# Reading an Antibody Interface on a Complex 1 LYR Protein

The most distinctive feature of this site is an arginine that offers a positive charge from the face of a helix, with greasy side chains close by. The target is the Complex 1 LYR protein domain-containing protein from Chloropicon, and the sequence used may be a single domain of it. The binder is an antibody Fv. Structures and outcomes alike were computed by a structure prediction model, not measured, and real binding may differ.

Target sequence: MASSTQVGHLFRQYMRAAQKFPDVNVREFLKRRGREEFRKHANETDGTKLKKIITEGEKSIAMIERTSLVYGIYAPKHPSVLMK

Starting binder: VH: EVQLQESGPSLVKPSQTLSLTCSVTGDSITRDAWSWIRKFPGNKLEYMGYINKSGSTYYHPSLKSRISITRDTSKNQHYLQLSSVTTEDTATYYCANQPLFYWGEGTLVTVSA VL: DIVLTQSPATLSVTPGDSVSLSCRASQSIDIFLHWYQQKSHESPRLLIKYATFRMSGIPSRFSGSGSGTDFTLSINSVETEDFGMYFCQQGFNLPPTFGGGTKLEIK

Structure prediction before any mutation:
Amino acid sequence: MASSTQVGHLFRQYMRAAQKFPDVNVREFLKRRGREEFRKHANETDGTKLKKIITEGEKSIAMIERTSLVYGIYAPKHPSVLMK
Amino acid sequence: EVQLQESGPSLVKPSQTLSLTCSVTGDSITRDAWSWIRKFPGNKLEYMGYINKSGSTYYHPSLKSRISITRDTSKNQHYLQLSSVTTEDTATYYCANQPLFYWGEGTLVTVSA
Amino acid sequence: DIVLTQSPATLSVTPGDSVSLSCRASQSIDIFLHWYQQKSHESPRLLIKYATFRMSGIPSRFSGSGSGTDFTLSINSVETEDFGMYFCQQGFNLPPTFGGGTKLEIK
């Protein structure tokens, strides 16, 4: 079941991934977009909506890791929090 | 200011190995990832692969059996080897940093009998 | 592989004209689209990174827009030094891929 605790863990994971992005313009853009998205959903309690938020957050983290791999800088890591 | 310069033979015979050097000045090659790109006649660009800061590589799947990218950090150079070339490998070869923001001047390699 | 389709293949214009070059991706690539200029006998020159971020030293008449699948490079008031090839490139997935190019030429 999706929960606000999972959303909080997801947000922290997202911010860590974004912070490691090497281009300053992209890093700050991703951080701003992430803060805005998590702020929009800060009080969400509906389980179906929470599941959708988690899924979209997982896609965003995967995108950041994939584009960092295109840079040749990061080895991808398994998102252990999101696999539970 | 980072500068990249490709060098190597301009003519290679079919079935031989194409070998190119990218010399980097203005920064250490261990601080970035470095890539090779080629441009075919007709203006088609193809990404070939990279070598990252740790020395690990990625190769385009269509080239994986024939390509090798290596480096010599003491010379601040990285290298492309493409084996078993055919006339279809005739192209201008470029080195670049991995996000492809900074490119070398390019070197034309012709594969001809 | 992500396919990038550039259109038109050729733009013939007079200096002073304003133009738009299109790049369409076969799937969403978010903002991870870059624009290059390549003049005869030169290497590609990065103009715009990440769809909209103009590189230092690039004239303000160049601008990029779009996200997802549809991207545009705009040149306001084309100058004679702008003629040449323009390529888009995606950095969203491995392998990075390029569009087929748009040739900007004098009418």

That arginine is target Arg66. Binder residues carry the prefix H: or L: for heavy or light chain, and are numbered sequentially along each chain as shown. In the starting model, L:Phe92 and L:Asn93 engaged Arg66, L:Asp30 paired with target Arg33, and L:Lys49 paired with target Asp23. L:Phe32 lay against target Phe21, Met63 and Thr67. The steady contacts all came from the light chain. This starting binder was the first reference; each candidate below was compared with the reference of its moment.

## L:F32S with L:F92Q

This candidate changed two light-chain loop residues. L:Phe32, in CDR-L1, packed on target Phe21, Met63 and Thr67. L:Phe92, in CDR-L3, packed on Met63 and Arg66, and its backbone hydrogen-bonded to Arg66.

With both changes in place, the binder was predicted to underperform the reference, which was kept. The new contacts could not be read with confidence. A likely reason is that two aromatic rings gave way to polar side chains beside a partly greasy surface, though the two losses cannot be separated.

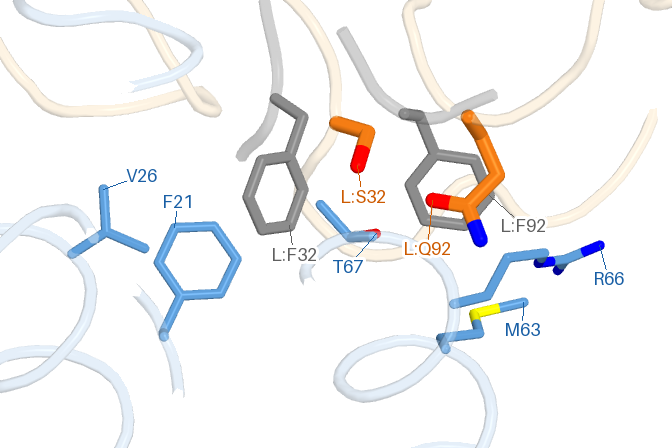
L:F32S and L:F92Q near target Phe21, Val26, Met63, Arg66 and Thr67, with the old side chains in gray, the new ones in orange and the target's residues in blue. The close-ups each come from a single predicted structure, whose polar contacts are dashed; some don't hold up in repeat predictions, and the text doesn't count them.

## H:A33S with L:I31G

H:Ala33, in CDR-H1, had no steady contact with the target. L:Ile31, in CDR-L1, packed on target Phe29.

Per the model, binding after this pair of changes moved downward relative to the reference, which stayed in place. No reliable set of new contacts emerged. Glycine has no side chain to cover Phe29, which may account for the loss, but the serine's share is unknown.

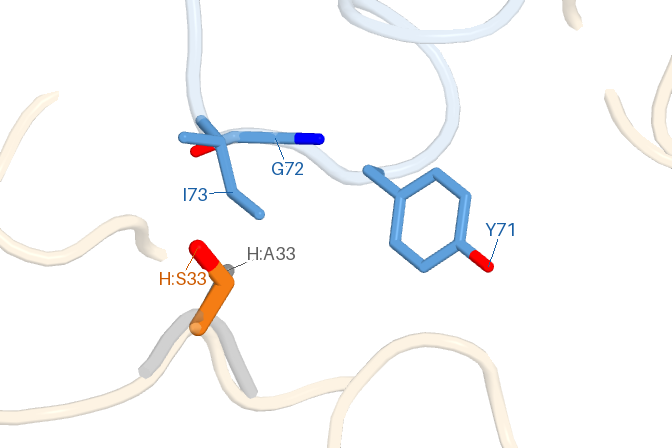
H:A33S, laid onto the earlier design's pose, near target Tyr71, Gly72 and Ile73.

## H:Q98Y

This candidate carried one change, in CDR-H3. H:Gln98 made only slight contact with target Gly72.

Introduce H:Q98Y and what you got was a predicted decline in binding, so the reference was retained. The altered interface was not modelled confidently enough to describe. Tyrosine is much bulkier than glutamine, and the extra size may have fitted poorly here.

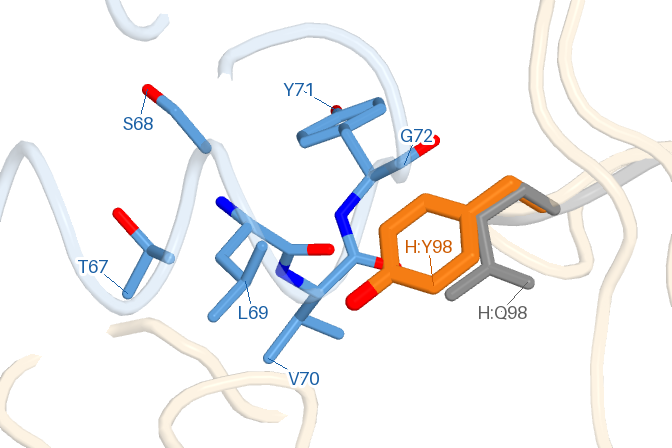
H:Q98Y, laid onto the earlier design's pose, near target Thr67 to Gly72.

## H:Q98G with L:G91E

The same heavy-chain position was changed again, now to glycine. Alongside it, L:Gly91 in CDR-L3, which just grazed target Val70, became glutamate.

The pair appeared, by prediction, to impair binding to the target severely, and the reference did not change. The contacts of the new residues remained unresolved. One plausible factor is the placing of a charged glutamate near nonpolar Val70, but the glycine change came with it and may have contributed.

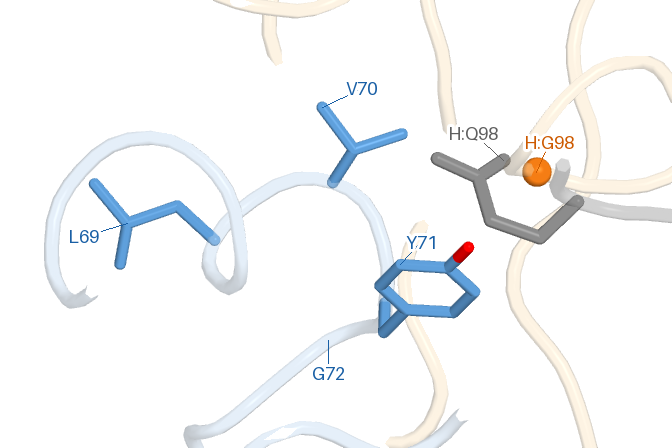
H:Q98G near target Leu69, Val70, Tyr71 and Gly72.

## L:I31T with L:F53L

Both changes fell in the light chain. L:Ile31 packed on target Phe29, and L:Phe53, in CDR-L2, packed on target Asn25.

Note on this pair: predicted binding went down, and by a wide margin. The reference stood. The model did not settle on trustworthy new contacts. Threonine is more polar than isoleucine, and leucine lacks phenylalanine's ring; either difference, or both, may have mattered.

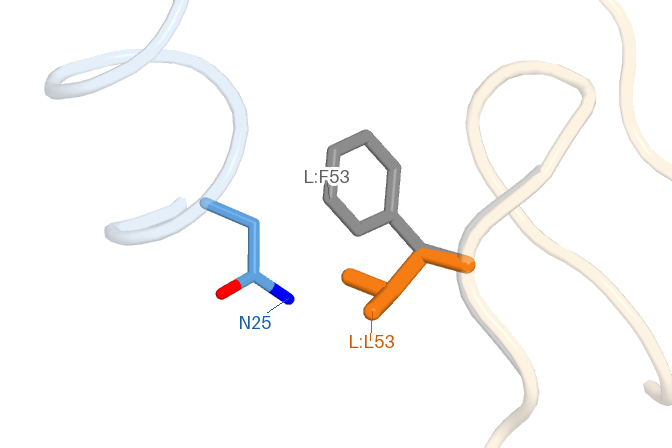
L:F53L, laid onto the earlier design's pose, near target Asn25.

## H:Y50F with L:I31L

H:Tyr50, in CDR-H2, made marginal contact with target Val70. L:Ile31 still packed on target Phe29. The changes removed a hydroxyl from the first and rearranged the branching of the second.

If the binder took on both, its engagement with the target would likely be impaired, according to the model, and the reference was kept. The new contacts were too uncertain to interpret. Leucine is as greasy as isoleucine, so loss of hydrophobicity does not explain this result; the cause stayed open.

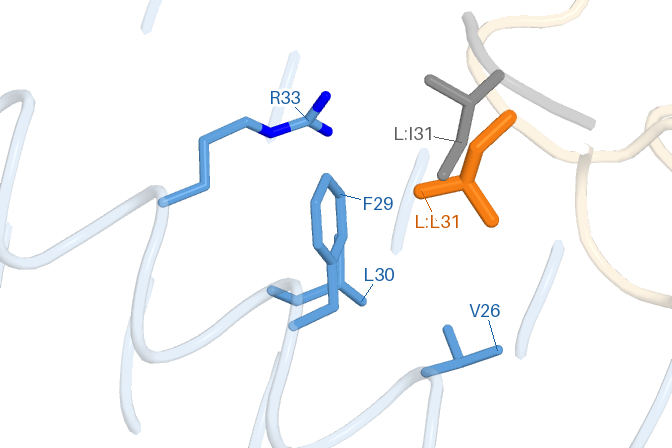
L:I31L near target Val26, Phe29, Leu30 and Arg33.

## H:Y50I with L:F92N

H:Tyr50, with its marginal touch on target Val70, was changed to isoleucine. L:Phe92, which packed on Met63 and Arg66 and hydrogen-bonded to Arg66 through its backbone, was changed to asparagine.

With these two changes, the binder was predicted to underperform the reference, which therefore remained. No dependable contacts could be assigned to either new residue. Both changes removed an aromatic ring, and the one at L:92 had been in firmer contact, so its loss may have cost more.

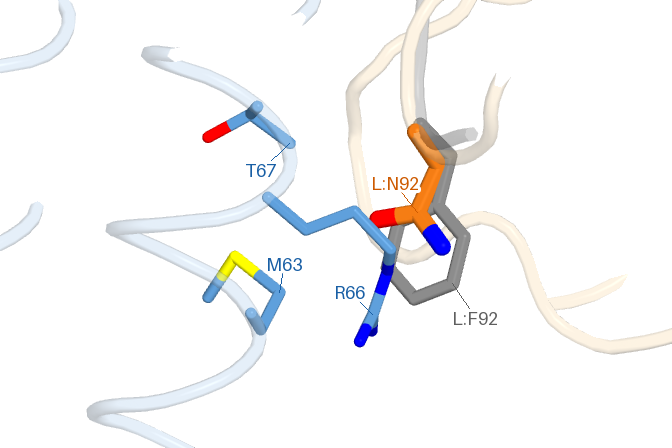
L:F92N, laid onto the earlier design's pose, near target Met63, Arg66 and Thr67.

## H:F101I with L:F53S

H:Phe101, in CDR-H3, made no steady contact with the target. L:Phe53 packed on target Asn25.

Per the model, binding with both changes moved downward relative to the reference, which was not replaced. The remodelled contacts were not clear enough to report. Serine is far smaller than phenylalanine and would probably cover Asn25 less well, although H:F101I could also have played a part.

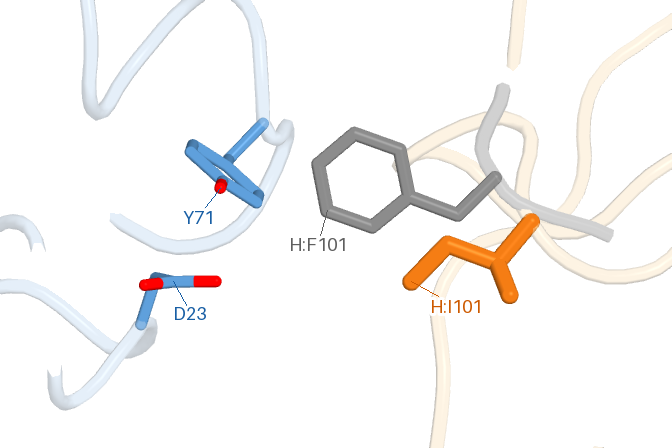
H:F101I, laid onto the earlier design's pose, near target Asp23 and Tyr71.

## L:T52F

This candidate had a single change, in CDR-L2. L:Thr52 made no steady contact with the target.

Introduce L:T52F and what you got was a predicted improvement in binding. This candidate became the new reference. The pose shifted, and L:Phe52 now packed on target Phe29. The likely gain is aromatic, nonpolar surface placed against another aromatic residue.

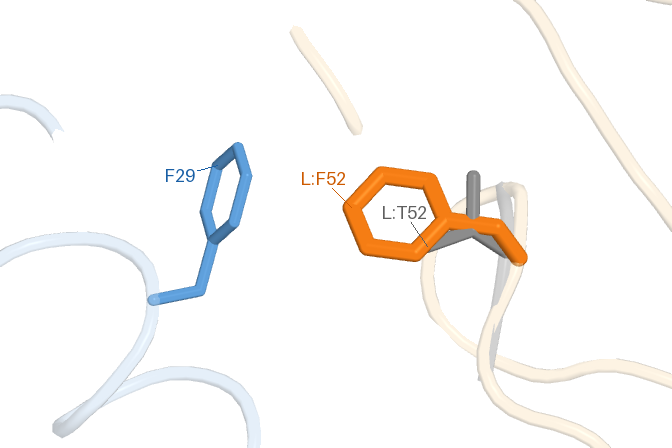
L:T52F near target Phe29, with the old binder laid onto the new pose.

## L:D30E with L:F32Y

Both changes lay in CDR-L1 and were made on the reference carrying L:Phe52. L:Asp30 formed a salt bridge with target Arg33; L:Phe32 packed on target Phe21, Met63 and Thr67.

Together they appeared, in the computed comparison, to impair binding to the target greatly, and the reference held. Neither new side chain could be placed with confidence. Glutamate keeps the negative charge but is longer, and tyrosine keeps the ring but adds a polar hydroxyl near greasy residues. Either may have been poorly tolerated.

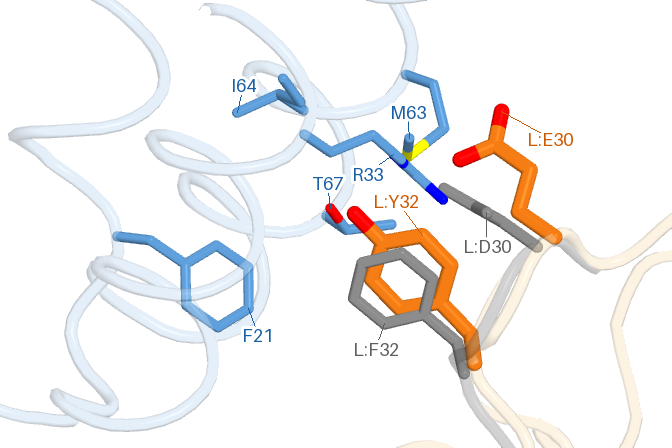
L:F32Y and L:D30E, laid onto the earlier design's pose, near target Phe21, Arg33, Met63, Ile64 and Thr67.

## H:P99A

H:Pro99, in CDR-H3, packed on target Tyr71. This candidate changed it alone.

Note on H:P99A: predicted binding went down, and the reference was unchanged. The pose shifted, yet H:Ala99 still packed on Tyr71, so the listed contacts do not explain the drop. Alanine's smaller nonpolar surface may be part of it.

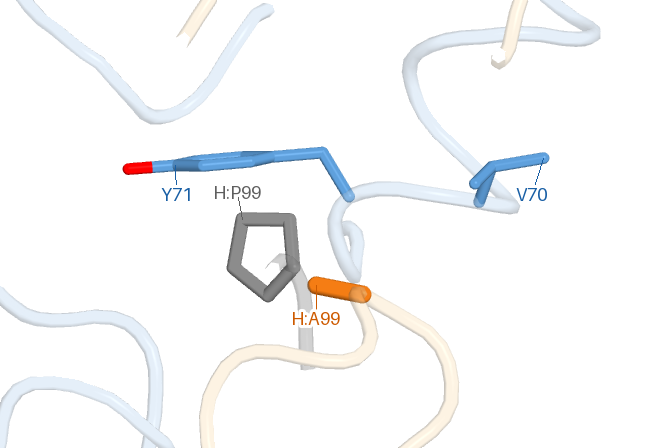
H:P99A near target Val70 and Tyr71.

## H:K53Y with H:Q98N

H:Lys53, in CDR-H2, packed on target Ile73. H:Gln98 had only a faint contact with target Tyr74 in this reference.

If the binder took on both changes, its engagement with the target would likely be greatly enhanced, the model indicated. This candidate became the reference. In the shifted pose, H:Tyr53 packed on target Ala75 and Pro76. H:Asn98 hydrogen-bonded to the backbone of target Tyr71 and packed on Tyr71 and Ile73. Elsewhere, H:Tyr50 and L:Pro96 came to pack on Tyr71, and L:Gln89 hydrogen-bonded to it. Asparagine's compact, polar side chain probably suited the spot, but the two changes were never tested apart.

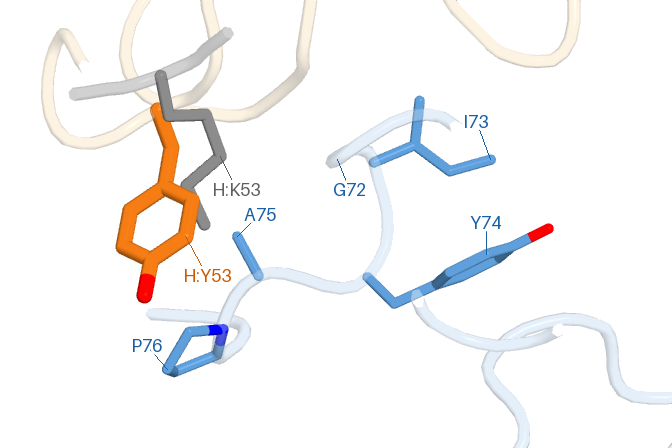
H:K53Y near target Gly72, Ile73, Tyr74, Ala75 and Pro76.

## H:Y50W with L:P96V

In the updated reference, H:Tyr50 packed on target Tyr71 and Gly72, and L:Pro96, in CDR-L3, packed on Tyr71.

With this pair in place, the binder was predicted to outperform the reference, and it took over that role. H:Trp50 kept the packing on Tyr71 and Gly72 and added a hydrogen bond to the backbone of target Val70. L:Val96 still packed on Tyr71. H:Asn52 gained a hydrogen bond to the backbone of Gly72, and H:Tyr53 now packed on target Tyr74. Tryptophan offers a large ring system that can also hydrogen-bond, a likely asset here, though valine's contribution was not isolated.

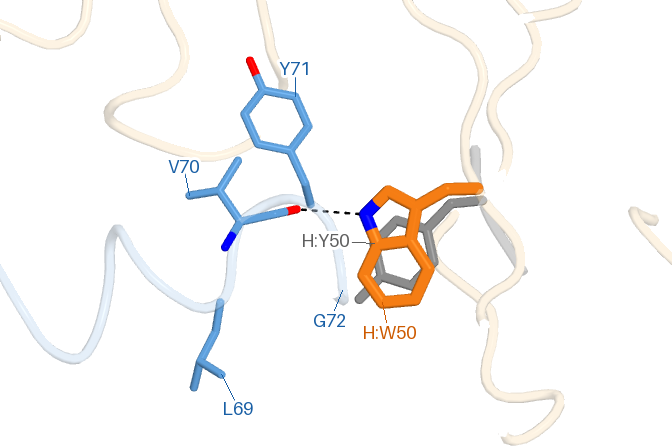
H:Y50W near target Leu69, Val70, Tyr71 and Gly72.

## L:I31L with L:F32I

L:Ile31 packed on target Phe29, and its neighbor L:Phe32 on target Phe21, Met63 and Thr67.

Per the model, binding after the two changes moved sharply downward relative to the reference, which was preserved. The resulting contacts were left undetermined. Isoleucine is nonpolar but has no aromatic ring, so the loss of L:Phe32's ring is a reasonable suspect, with L:I31L as a possible accomplice.

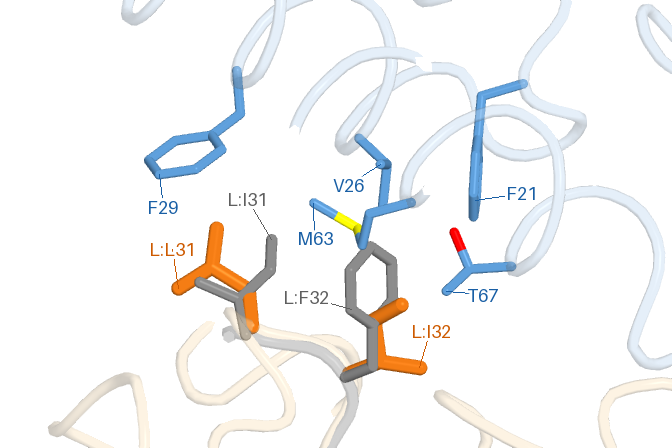
L:F32I and L:I31L, laid onto the earlier design's pose, near target Phe21, Val26, Phe29, Met63 and Thr67.

## H:A33P with L:F53R

H:Ala33 lightly touched target Tyr71, Gly72 and Ile73. L:Phe53 packed on target Asn25.

Introduce both changes and what you got was a large predicted decline in binding; the reference remained as it was. The model offered no firm view of the new contacts. Arginine swaps an aromatic ring for a flexible, charged chain, and proline restricts the backbone; the result cannot be pinned on either.

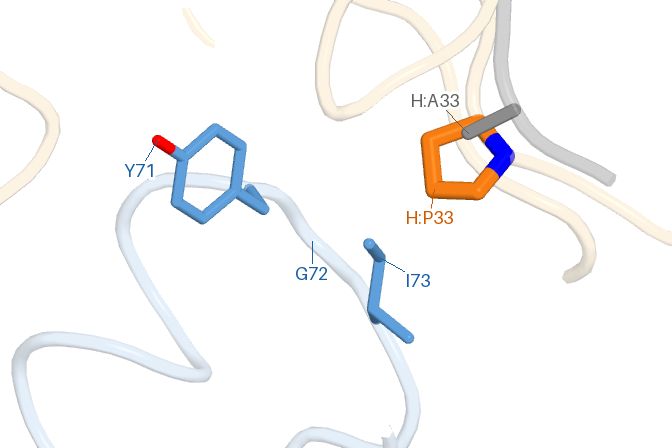
H:A33P near target Tyr71, Gly72 and Ile73.

## H:Y53F with L:G91E

H:Tyr53 packed on target Tyr74. L:Gly91 lightly touched target Thr67, Val70 and Tyr71.

The pair appeared, again by prediction, to impair binding to the target badly, and the reference survived. How the new residues sat could not be established. Phenylalanine loses only tyrosine's hydroxyl, while glutamate brings both bulk and charge, so the latter may weigh more, but this was not isolated.

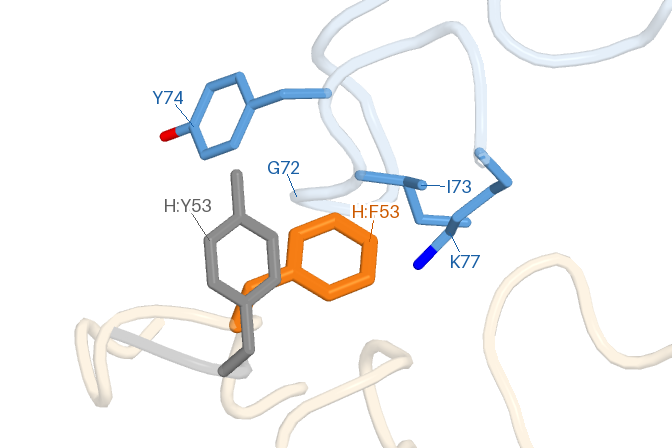
H:Y53F, laid onto the earlier design's pose, near target Gly72, Ile73, Tyr74 and Lys77.

## The final design

The best design overall was the reference carrying L:T52F, H:K53Y, H:Q98N, H:Y50W and L:P96V. It was predicted to bind far better than the starting binder, with a confidently modelled interface.

Final binder: VH: EVQLQESGPSLVKPSQTLSLTCSVTGDSITRDAWSWIRKFPGNKLEYMGWINYSGSTYYHPSLKSRISITRDTSKNQHYLQLSSVTTEDTATYYCANNPLFYWGEGTLVTVSA VL: DIVLTQSPATLSVTPGDSVSLSCRASQSIDIFLHWYQQKSHESPRLLIKYAFFRMSGIPSRFSGSGSGTDFTLSINSVETEDFGMYFCQQGFNLPVTFGGGTKLEIK

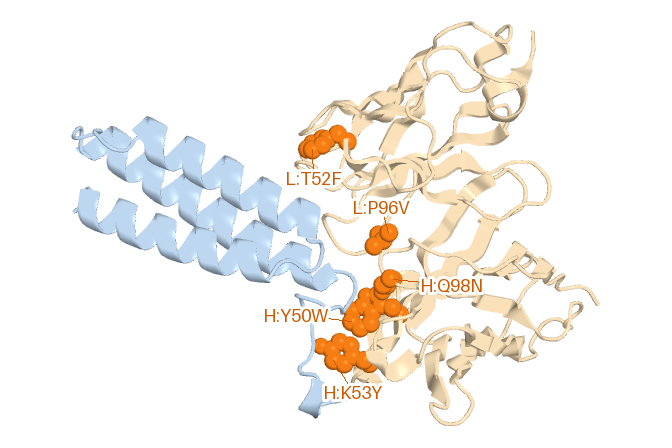
The whole final complex, with the target in pale blue, the binder in pale orange and the side chains that differ from the start as orange spheres.

## What this target wants from a binder

The predictions favor a two-part interface. On the helices, the light chain supplies aromatic and nonpolar side chains: L:Phe32 against Phe21, Met63 and Thr67, L:Phe92 against Met63 and Arg66, and L:Ile31 and L:Phe52 against Phe29. Every replacement tried at L:32, L:53 and L:92 came out worse, which favors keeping phenylalanine there, though each was tested alongside another change. Leucine did no better than glycine or threonine in replacing L:Ile31, with the same caveat.

Charge belongs where it meets its opposite: L:Asp30 with Arg33, and L:Lys49 with Asp23. Both candidates with glutamate at L:91 fared far worse, so the predictions favor leaving that glycine alone.

Around target Tyr71, the heavy chain matters most. H:98 seems to want a short, polar asparagine; tyrosine alone did worse, as did glycine in a pair. H:50 appears to favor an aromatic side chain that can hydrogen-bond, since tryptophan appeared in an improved design while phenylalanine and isoleucine appeared in weaker ones. Tyrosine at H:53 and proline at H:99 are also worth keeping. Of the gains, only L:T52F was shown by itself; the others arrived in pairs, and their separate worth remains open.